Scientist: The target is ferritin, from bacteria, and the starting binder is a nanobody (VHH). Residues are numbered straight along each chain as shown.
Target sequence: MPSERFVDALNDQIAREFAAAQQYTAIGAWYESQTLPRLAEFFNEQAEEERGHARKMIQYLLDTGAPVRIGAVPAPRCDFADHVEPIRTGLEQERQNTVEISKLFEIARETRDHASEVFMHWFITEQVEEERVMGDLLQVAERVRDFPMMLEEFLAREGDKLRDE
Starting binder sequence: QVQLQESGGGLVQPGGSLTLSCAASGYIGSIFFEGWFRQAPGKENEGVAAIAIGSGFTTYADSVKGRFTISRDNAKDTVYLRMNSLKPEDTAIYYCASVTIDGPPVRVFDYWGQGTQVTVSS

Predicted structure:
């Protein structure tokens, strides 16, 4: 069974996953307000993915008989200076989340909790993909900064390749 | 590599028209879009118009909408900027640029022409 350390840390991580979903929801709403609908859709989909991560962690606690605690989340950032800044915000968030996921893996390893270590492998692999996708989007956004509609065109034509595994 | 050559700049009176051309040569198969940028004396470089390769999608800076038209002749690999109703504020060096996107992981490259002067004055 998971240690009290791991259960406490995973419950804290559930709140961080919901906070990430709130941030991506705010970014999606901001892009919609700027009439950039493909960027809005991209970030609304990212928000749903983060909610899925939280649900996966909740289910793991339930499956192991551990307590679930749904904590408060901070208000996300809702205002941005330009159309590139929300993507940069998303990349920083993914990088910070990678650090926290690594801490959970370390707790499982230090407590000799093989099941939780295996459970965390999925999230470690997921974070590699999340950072790559957001980083790739940022790189395109920076180069087409003068033409926001070209970033929308990029997503229309190449968005599936961006997320392709 | 991609090479870009602009032509068609010159002196014109306010209200006049010019058409700029940008011929592309070299390795052009990965170009995502081509566009025009301009730099007026003492000002930052700014995007003017762009056209996506393949789809033909076009976009314009607000300052030139309705006056400028970007188009592409795919057989000649040449992009045109038709400028109508020219104003003194349009005076600048106009640069053609192309952007290529490769990957994943994404790598973005841009190539620039040497520029052509457009002067709008009476």
């Amino acid at each position: 069974m998971p240690s009290e350390r791991f259960v406490d840390a995973l419950n804290d991580q559930i709140a961080r996953e919901f906070a990430a979903a709130q941030q991506y929801t705010a970014i999606g709403a901001w892009y919609e307000s700027q009439t950039l609908p493909r960027l809005a859709e991209f970030f609304n989909e990212q928000a749903e993915e983060e909610r899925g991560h939280a649900r996966k962690m909740i289910q793991y606690l339930l499956d192991t008989g551990a307590p679930v605690r749904i904590g408060a989340v901070p208000a996300p950032r809702c205002d941005f200076a330009d159309h590139v800044e929300p993507i940069r915000t998303g990349l920083e968030q993914e990088r910070q989340n990678t650090v926290e996921i690594s801490k959970l893996f370390e707790i499982a390893r230090e407590t000799r909790d093989h099941a939780s270590e295996v459970f965390m492998h999925w999230f470690i692999t997921e974070q590699v993909e999340e950072e790559r996708v957001m980083g790739d989007l940022l790189q395109v956004a920076e180069r087409v900064r003068d033409f926001p509609m070209m970033l929308e065109e990029f997503l229309a034509r190449e968005g599936d390749k961006l997320r392709d595994e | 590599q991609v090479q870009l050559q602009e032509s068609g700049g010159g002196l014109v009176q306010p209200g006049g028209s010019l058409t700029l051309s940008c011929a592309a040569s070299g390795y052009i198969g990965s170009i995502f879009f081509e566009g025009w940028f301009r730099q007026a004396p003492g000002k930052e470089n700014e995007g003017v118009a762009a056209i996506a390769i393949g789809s033909g999608f076009t976009t314009y800076a607000d300052s030139v909408k309705g006056r400028f038209t970007i188009s592409r002749d795919n057989a000649k690999d040449t992009v045109y900027l038709r400028m109508n109703s020219l104003k003194p504020e349009d005076t600048a060096i106009y640069y053609c640029a192309s952007v290529t996107i490769d990957g994943p992981p994404v790598r973005v490259f841009d190539y620039w022409g040497q520029g052509t002067q457009v002067t709008v004055s009476s």
Structures and outcomes alike are computed; no experiment has yet checked any effect described here. The first mutant is P105K + R107Y, both in CDR3. In the starting design P105 only brushes D136 on a target helix, and R107 comes just as lightly near the target's Q139. What happens?

Colleague: Predicted affinity stays about level, so the starting design remains the working design. K105 now packs on the target's R132, but both are positively charged, which probably limits the value of that contact. Y107 finds no lasting partner. Nearby, V106 reaches F154 but gives up its backbone hydrogen bonds to D136 and Q139, and I101 leaves V140.

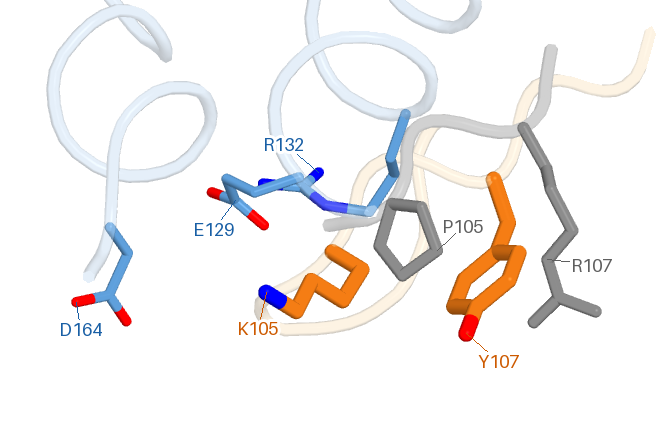
Close-up of P105K + R107Y, with the old side chains gray, the new ones orange and the target's E129, R132 and D164 blue. The close-ups each come from a single predicted structure, whose polar contacts are dashed; the text counts only contacts that most of the models share.

Scientist: Next is F32I + I53F + I101G, one substitution in each CDR. What do the old residues do?

Colleague: F32 packs on the target's E153, F154 and R157, I53 makes a backbone hydrogen bond to R157, and I101 packs on V140 and F154. With all three replaced, the mutant ranks far lower, and the working design stands. I32 keeps only F154, F53 just grazes R157, and G101 touches nothing steadily. A likely reason is lost hydrophobic surface: isoleucine is smaller than phenylalanine, and glycine has no side chain to pack. The three changes can't be separated here.

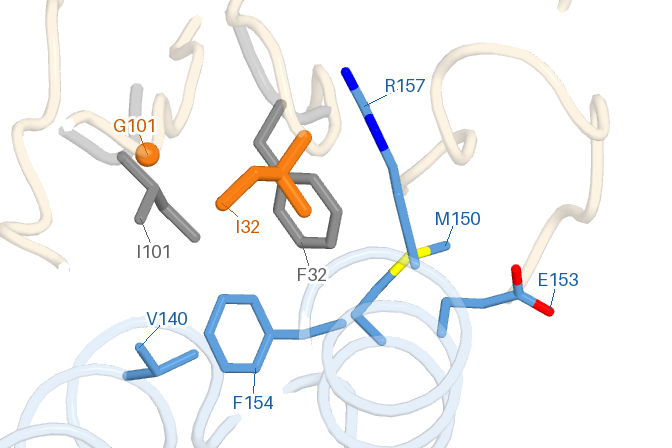
Close-up of F32I and I101G, with the target's V140, M150, E153, F154 and R157.

Scientist: Take F32L + F57Y on the same working design. F32 has the contacts you just gave, and F57, in CDR2, packs on M149, M150 and E153. Does a milder pair of substitutions hold up?

Colleague: It ranks lower, though the drop is smaller than the previous one, and it is not carried forward. L32 packs on F154 alone, and Y57 keeps only M149. Leucine lacks the broad aromatic ring of phenylalanine, which may explain the narrower contact at 32. Tyrosine is still aromatic but adds a polar hydroxyl, perhaps less welcome beside methionines. Which substitution costs more is unclear.

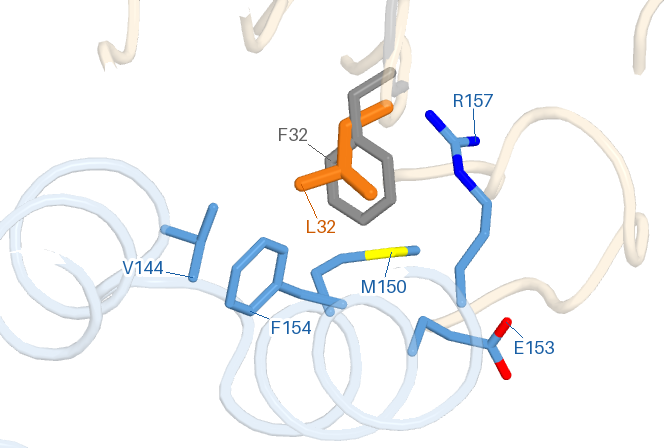
Close-up of F32L, with the target's V144, M150, E153, F154 and R157.

Scientist: Now F32L + A52L. A52 is a small CDR2 residue packing on the target's M150 and E153, so leucine offers more hydrophobic surface there.

Colleague: Even so, predicted affinity falls a long way, and the working design is unchanged. L52 touches the same two residues as alanine did, while L32 again keeps only F154. Elsewhere F33 leaves F147 and I101 leaves V140. The bulkier leucine may crowd a tight spot, but with F32L present that remains a guess.

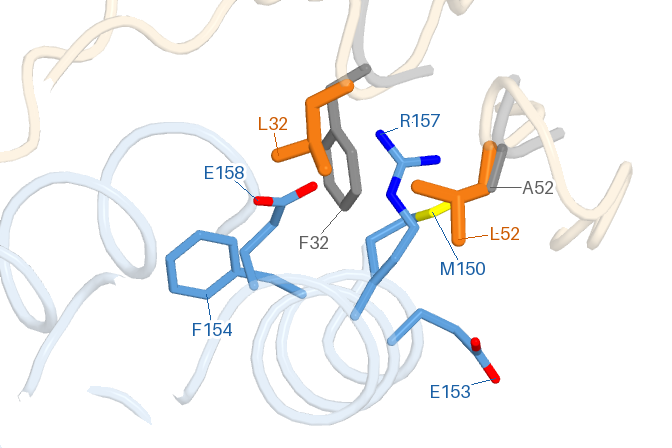
Close-up of F32L and A52L, with the target's M150, E153, F154, R157 and E158.

Scientist: Turn to CDR3 with V106I + V108A. V106 packs on D136 and makes backbone hydrogen bonds to D136 and Q139. V108 makes backbone hydrogen bonds to Q139 and R143 and packs on both, as well as on V140.

Colleague: This mutant ranks higher and becomes the working design. Both residues keep their backbone hydrogen bonds. A108 gives up V140, yet F32 now also packs on M150, V99 on R143 and P105 on R132. Alanine's smaller side chain may let the neighbouring parts sit closer, though the pair was changed together and neither gets sole credit.

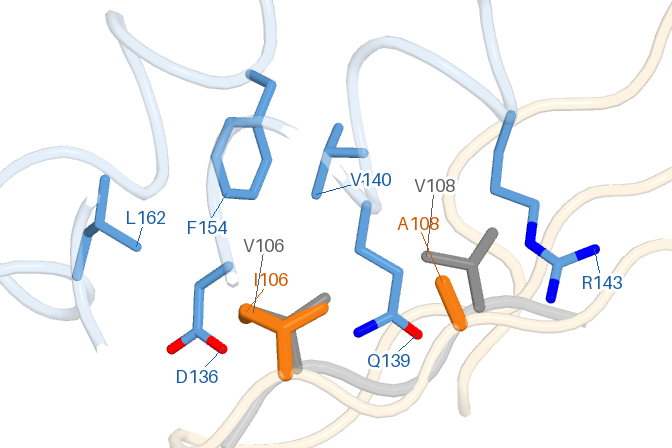
Close-up of V106I and V108A, with the target's D136, Q139, V140, R143, F154 and L162.

Scientist: On that new working design, consider F32L + A50P + S55L. F32 packs on M150, E153 and F154; in CDR2, A50 packs on F147 and S55 hydrogen-bonds to E153.

Colleague: It ranks far lower, and the working design stays. The model no longer settles on a trustworthy way of docking, so no new contacts can be read from it. Proline restricts the backbone and leucine cannot replace serine's side-chain hydrogen bond; either could contribute, as could the loss of the ring at 32.

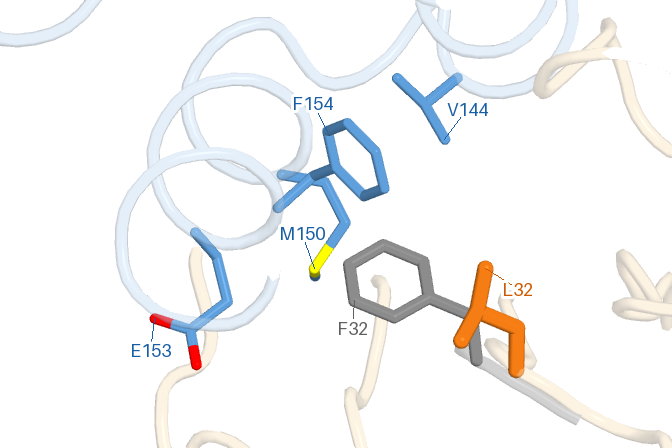
Close-up of F32L, with the mutant laid onto the earlier design's pose and the target's V144, M150, E153 and F154 shown.

Scientist: What about P105N + A108Q? P105 packs on the target's R132, and A108 packs on Q139 and R143 while its backbone bonds to both.

Colleague: Predicted affinity falls, so this one is set aside. Q108 packs on V140 and R143 but keeps only the backbone hydrogen bond to R143. N105 merely skims D136. Further away, F33 leaves M150, F57 leaves E153 and V99 leaves R143. Glutamine is longer and more polar than alanine, so it may disturb a close-fitting strip of CDR3; the share due to P105N is unknown.

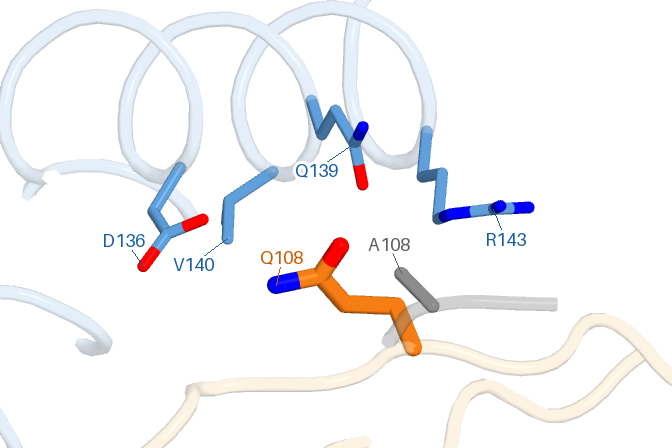
Close-up of A108Q, with the target's D136, Q139, V140 and R143.

Scientist: Next, A50F + S55Q in CDR2. A50 packs on F147, and S55 hydrogen-bonds to E153. Phenylalanine would bring a large aromatic ring, and glutamine would stay polar.

Colleague: The mutant ranks far lower, and the working design holds. Once more the predicted docking is too uncertain to assign contacts to F50 or Q55. The plainest inference is size: both new side chains are much larger than the ones they replace, and this part of CDR2 may have little spare room.

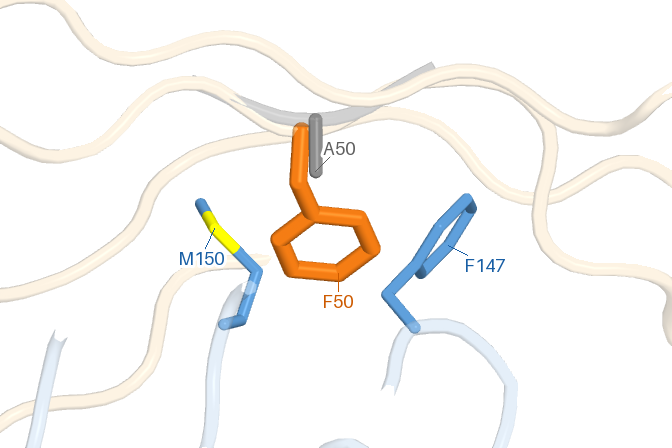
Close-up of A50F, with the target's F147 and M150.

Scientist: F32R + I101S puts a charge in CDR1 and a small polar residue in CDR3. F32 packs on M150, E153 and F154, and I101 on V140 and F154.

Colleague: Predicted affinity drops sharply, leaving the working design in place. R32 does form a salt bridge with the target's E158, but S101 has no steady contact and the whole pose shifts. F33 leaves F147, and I53 loses its backbone hydrogen bond to R157. One salt bridge probably cannot repay the hydrophobic packing given up at two positions.

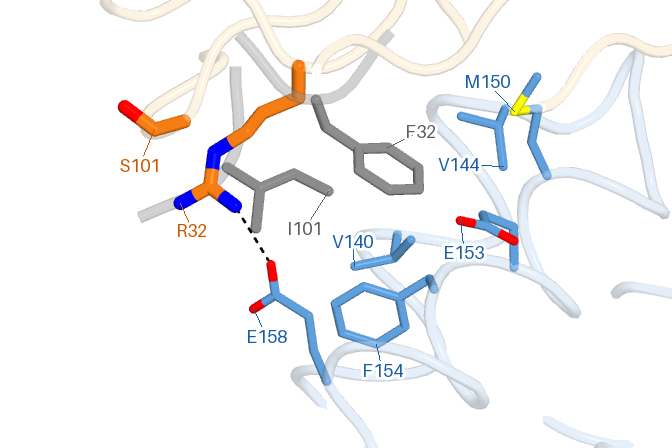
Close-up of F32R and I101S, with the target's V140, V144, M150, E153, F154 and E158.

Scientist: Then F33Y + S55G. F33, in CDR1, packs on V144, F147 and M150, and S55 still has its hydrogen bond to E153.

Colleague: It ranks about the same, so nothing is carried forward. Y33 keeps all three packing partners and its side chain adds a hydrogen bond to the backbone of R143. G55, without a side chain to bond with, loses E153 and only just meets R157. One polar contact gained and one lost may roughly cancel.

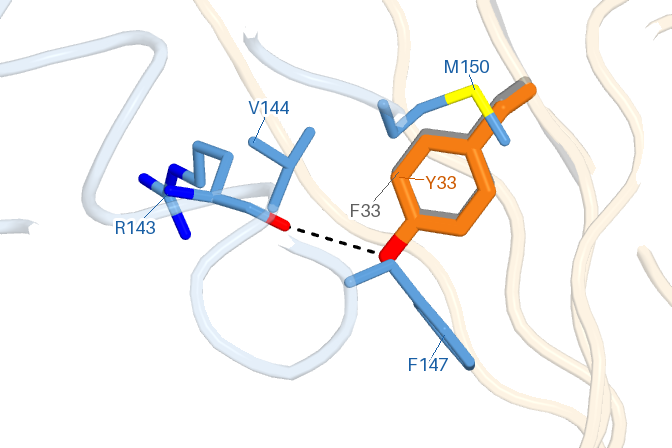
Close-up of F33Y, with the target's R143, V144, F147 and M150.

Scientist: Back in CDR3, I106T + F109M. I106 packs on D136 and makes backbone hydrogen bonds to D136 and Q139; F109 only approaches R143.

Colleague: Predicted affinity is nearly unchanged, and the working design remains. T106 still packs on D136 and bonds to it through the backbone, but drops Q139. M109 approaches R143 no more closely than phenylalanine did. Threonine is similar in size to the original valine, which may be why the swap is tolerated.

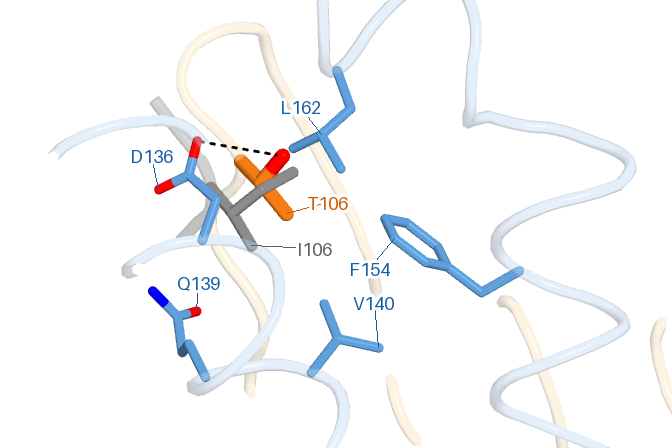
Close-up of I106T, with the target's D136, Q139, V140, F154 and L162.

Scientist: A larger version at the same position comes in F33Y + T59M + I106F. F33 packs on V144, F147 and M150, T59 in CDR2 packs on F147, and I106 is as you describe.

Colleague: This too ranks about level, so the working design is kept. F106 spreads over D136, F154, E158, K161 and L162, and M59 adds M149 and M150. Y33 keeps its packing. Against that, F106 loses the backbone hydrogen bond to Q139, G47 loses the one to D146, and P105 leaves R132. Those losses may offset the added surface, but the contacts don't settle it.

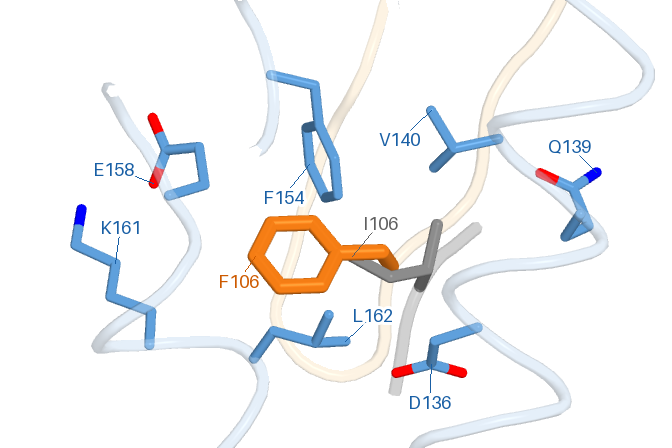
Close-up of I106F, with the target's D136, Q139, V140, F154, E158, K161 and L162.

Scientist: P105N + R107S + F109W changes three CDR3 residues. P105 packs on R132, while R107 and F109 stay at the edge, near Q139 and R143.

Colleague: The mutant ranks lower and is dropped. N105 has no steady contact, and S107 and W109 remain as marginal as their predecessors. Losses appear elsewhere: F32 leaves M150, F33 leaves F147 and V99 leaves R143. Losing proline's packing on R132 may matter, but the direct contacts do not fully explain the result.

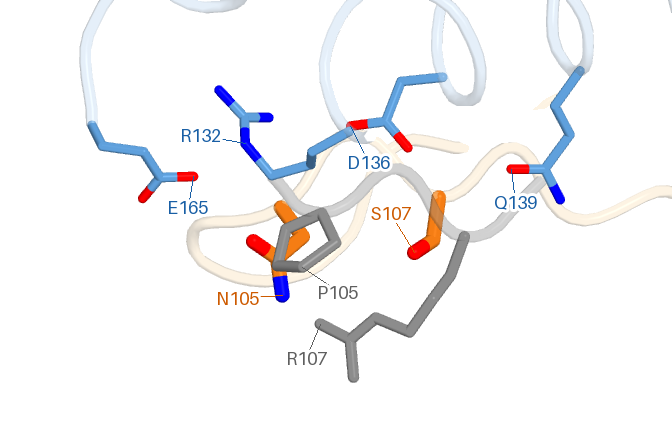
Close-up of P105N and R107S, with the target's R132, D136, Q139 and E165.

Scientist: F33M + D110R pairs a CDR1 change with a charge reversal in CDR3. F33 packs on V144, F147 and M150; D110 forms a salt bridge with R143.

Colleague: Predicted affinity rises, and this mutant is the new working design. M33 keeps the same three partners. R110 packs on R143, forms a salt bridge with D146 in a target loop, and its side chain hydrogen-bonds to the backbone of E142 and R143. Arginine's positive charge suits D146, a plausible source of the gain, though F33M came with it.

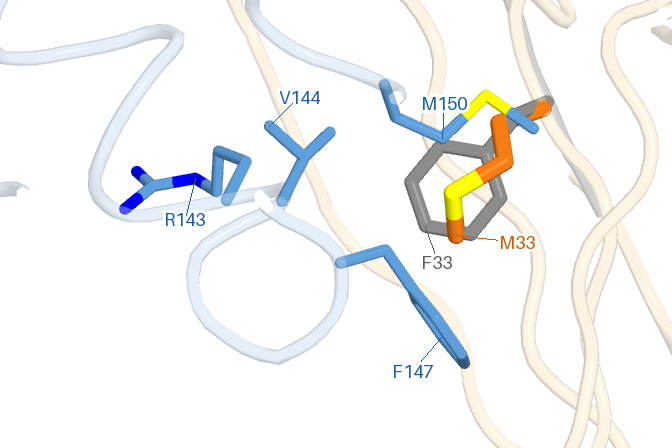
Close-up of F33M, with the target's R143, V144, F147 and M150.

Scientist: On that design, try I28T + E34T + G54K. The first two are in CDR1 and the third in CDR2, and none of the old residues has a steady target contact.

Colleague: It ranks higher and replaces the working design. T28 and T34 still touch nothing, and K54 only comes near E158, where opposite charges could help a little. Other contacts appear: F32 on E158, P104 on D164, and a backbone hydrogen bond from I101 to K161. Why they appear is not clear from the substitutions themselves.

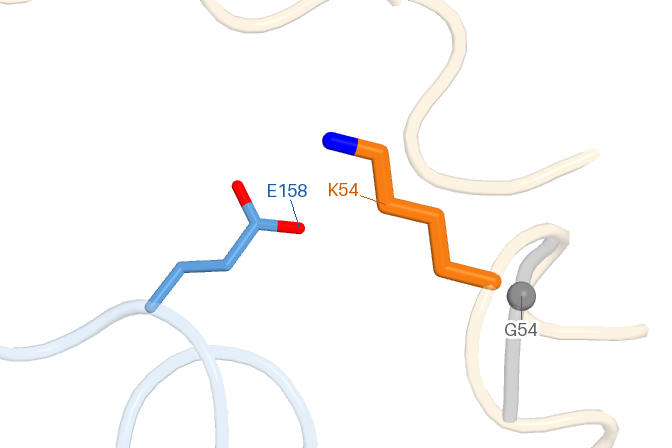
Close-up of G54K, with the target's E158.

Scientist: Which design is best overall?

Colleague: This latest one, carrying I28T, F33M, E34T, G54K, V106I, V108A and D110R. It ranks far higher than the starting design, and its modelled interface is confident.
Best design sequence: QVQLQESGGGLVQPGGSLTLSCAASGYTGSIFMTGWFRQAPGKENEGVAAIAIKSGFTTYADSVKGRFTISRDNAKDTVYLRMNSLKPEDTAIYYCASVTIDGPPIRAFRYWGQGTQVTVSS

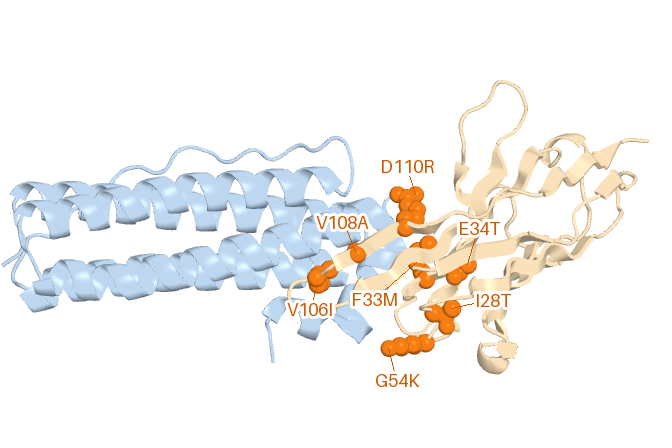
The whole final complex, with the target pale blue, the binder pale orange and the side chains that differ from the start as orange spheres.

Scientist: So what does this target want from a binder?

Colleague: The predictions favor a hydrophobic centre facing M150, F154, V144 and F147. Keep phenylalanine at 32: isoleucine, leucine and arginine all appear in lower-ranking mutants, though never alone. Position 33 is more forgiving, with tyrosine neutral and methionine part of a gain. Keep I101 hydrophobic, since glycine and serine both accompany large drops. F57 is best left aromatic and without a hydroxyl, on the thinner evidence of one paired mutant.

In CDR2, keep A50 and A52 small; every larger replacement comes with a steep fall, always alongside another change. S55 is less certain: leucine and glutamine occur in failing combinations, yet glycine appears in a neutral one.

In CDR3, 106 accepts isoleucine, threonine or phenylalanine without a predicted loss, and isoleucine is in the best design. At 108, small alanine looks better than glutamine and preserves backbone hydrogen bonds to Q139 and R143. Asparagine at 105 is best avoided, as both mutants with it rank lower. At 110, arginine suits the acidic D146, and lysine at 54 may gain a little from E158. Above all, the predictions advise against trading the hydrophobic centre for a single charged contact.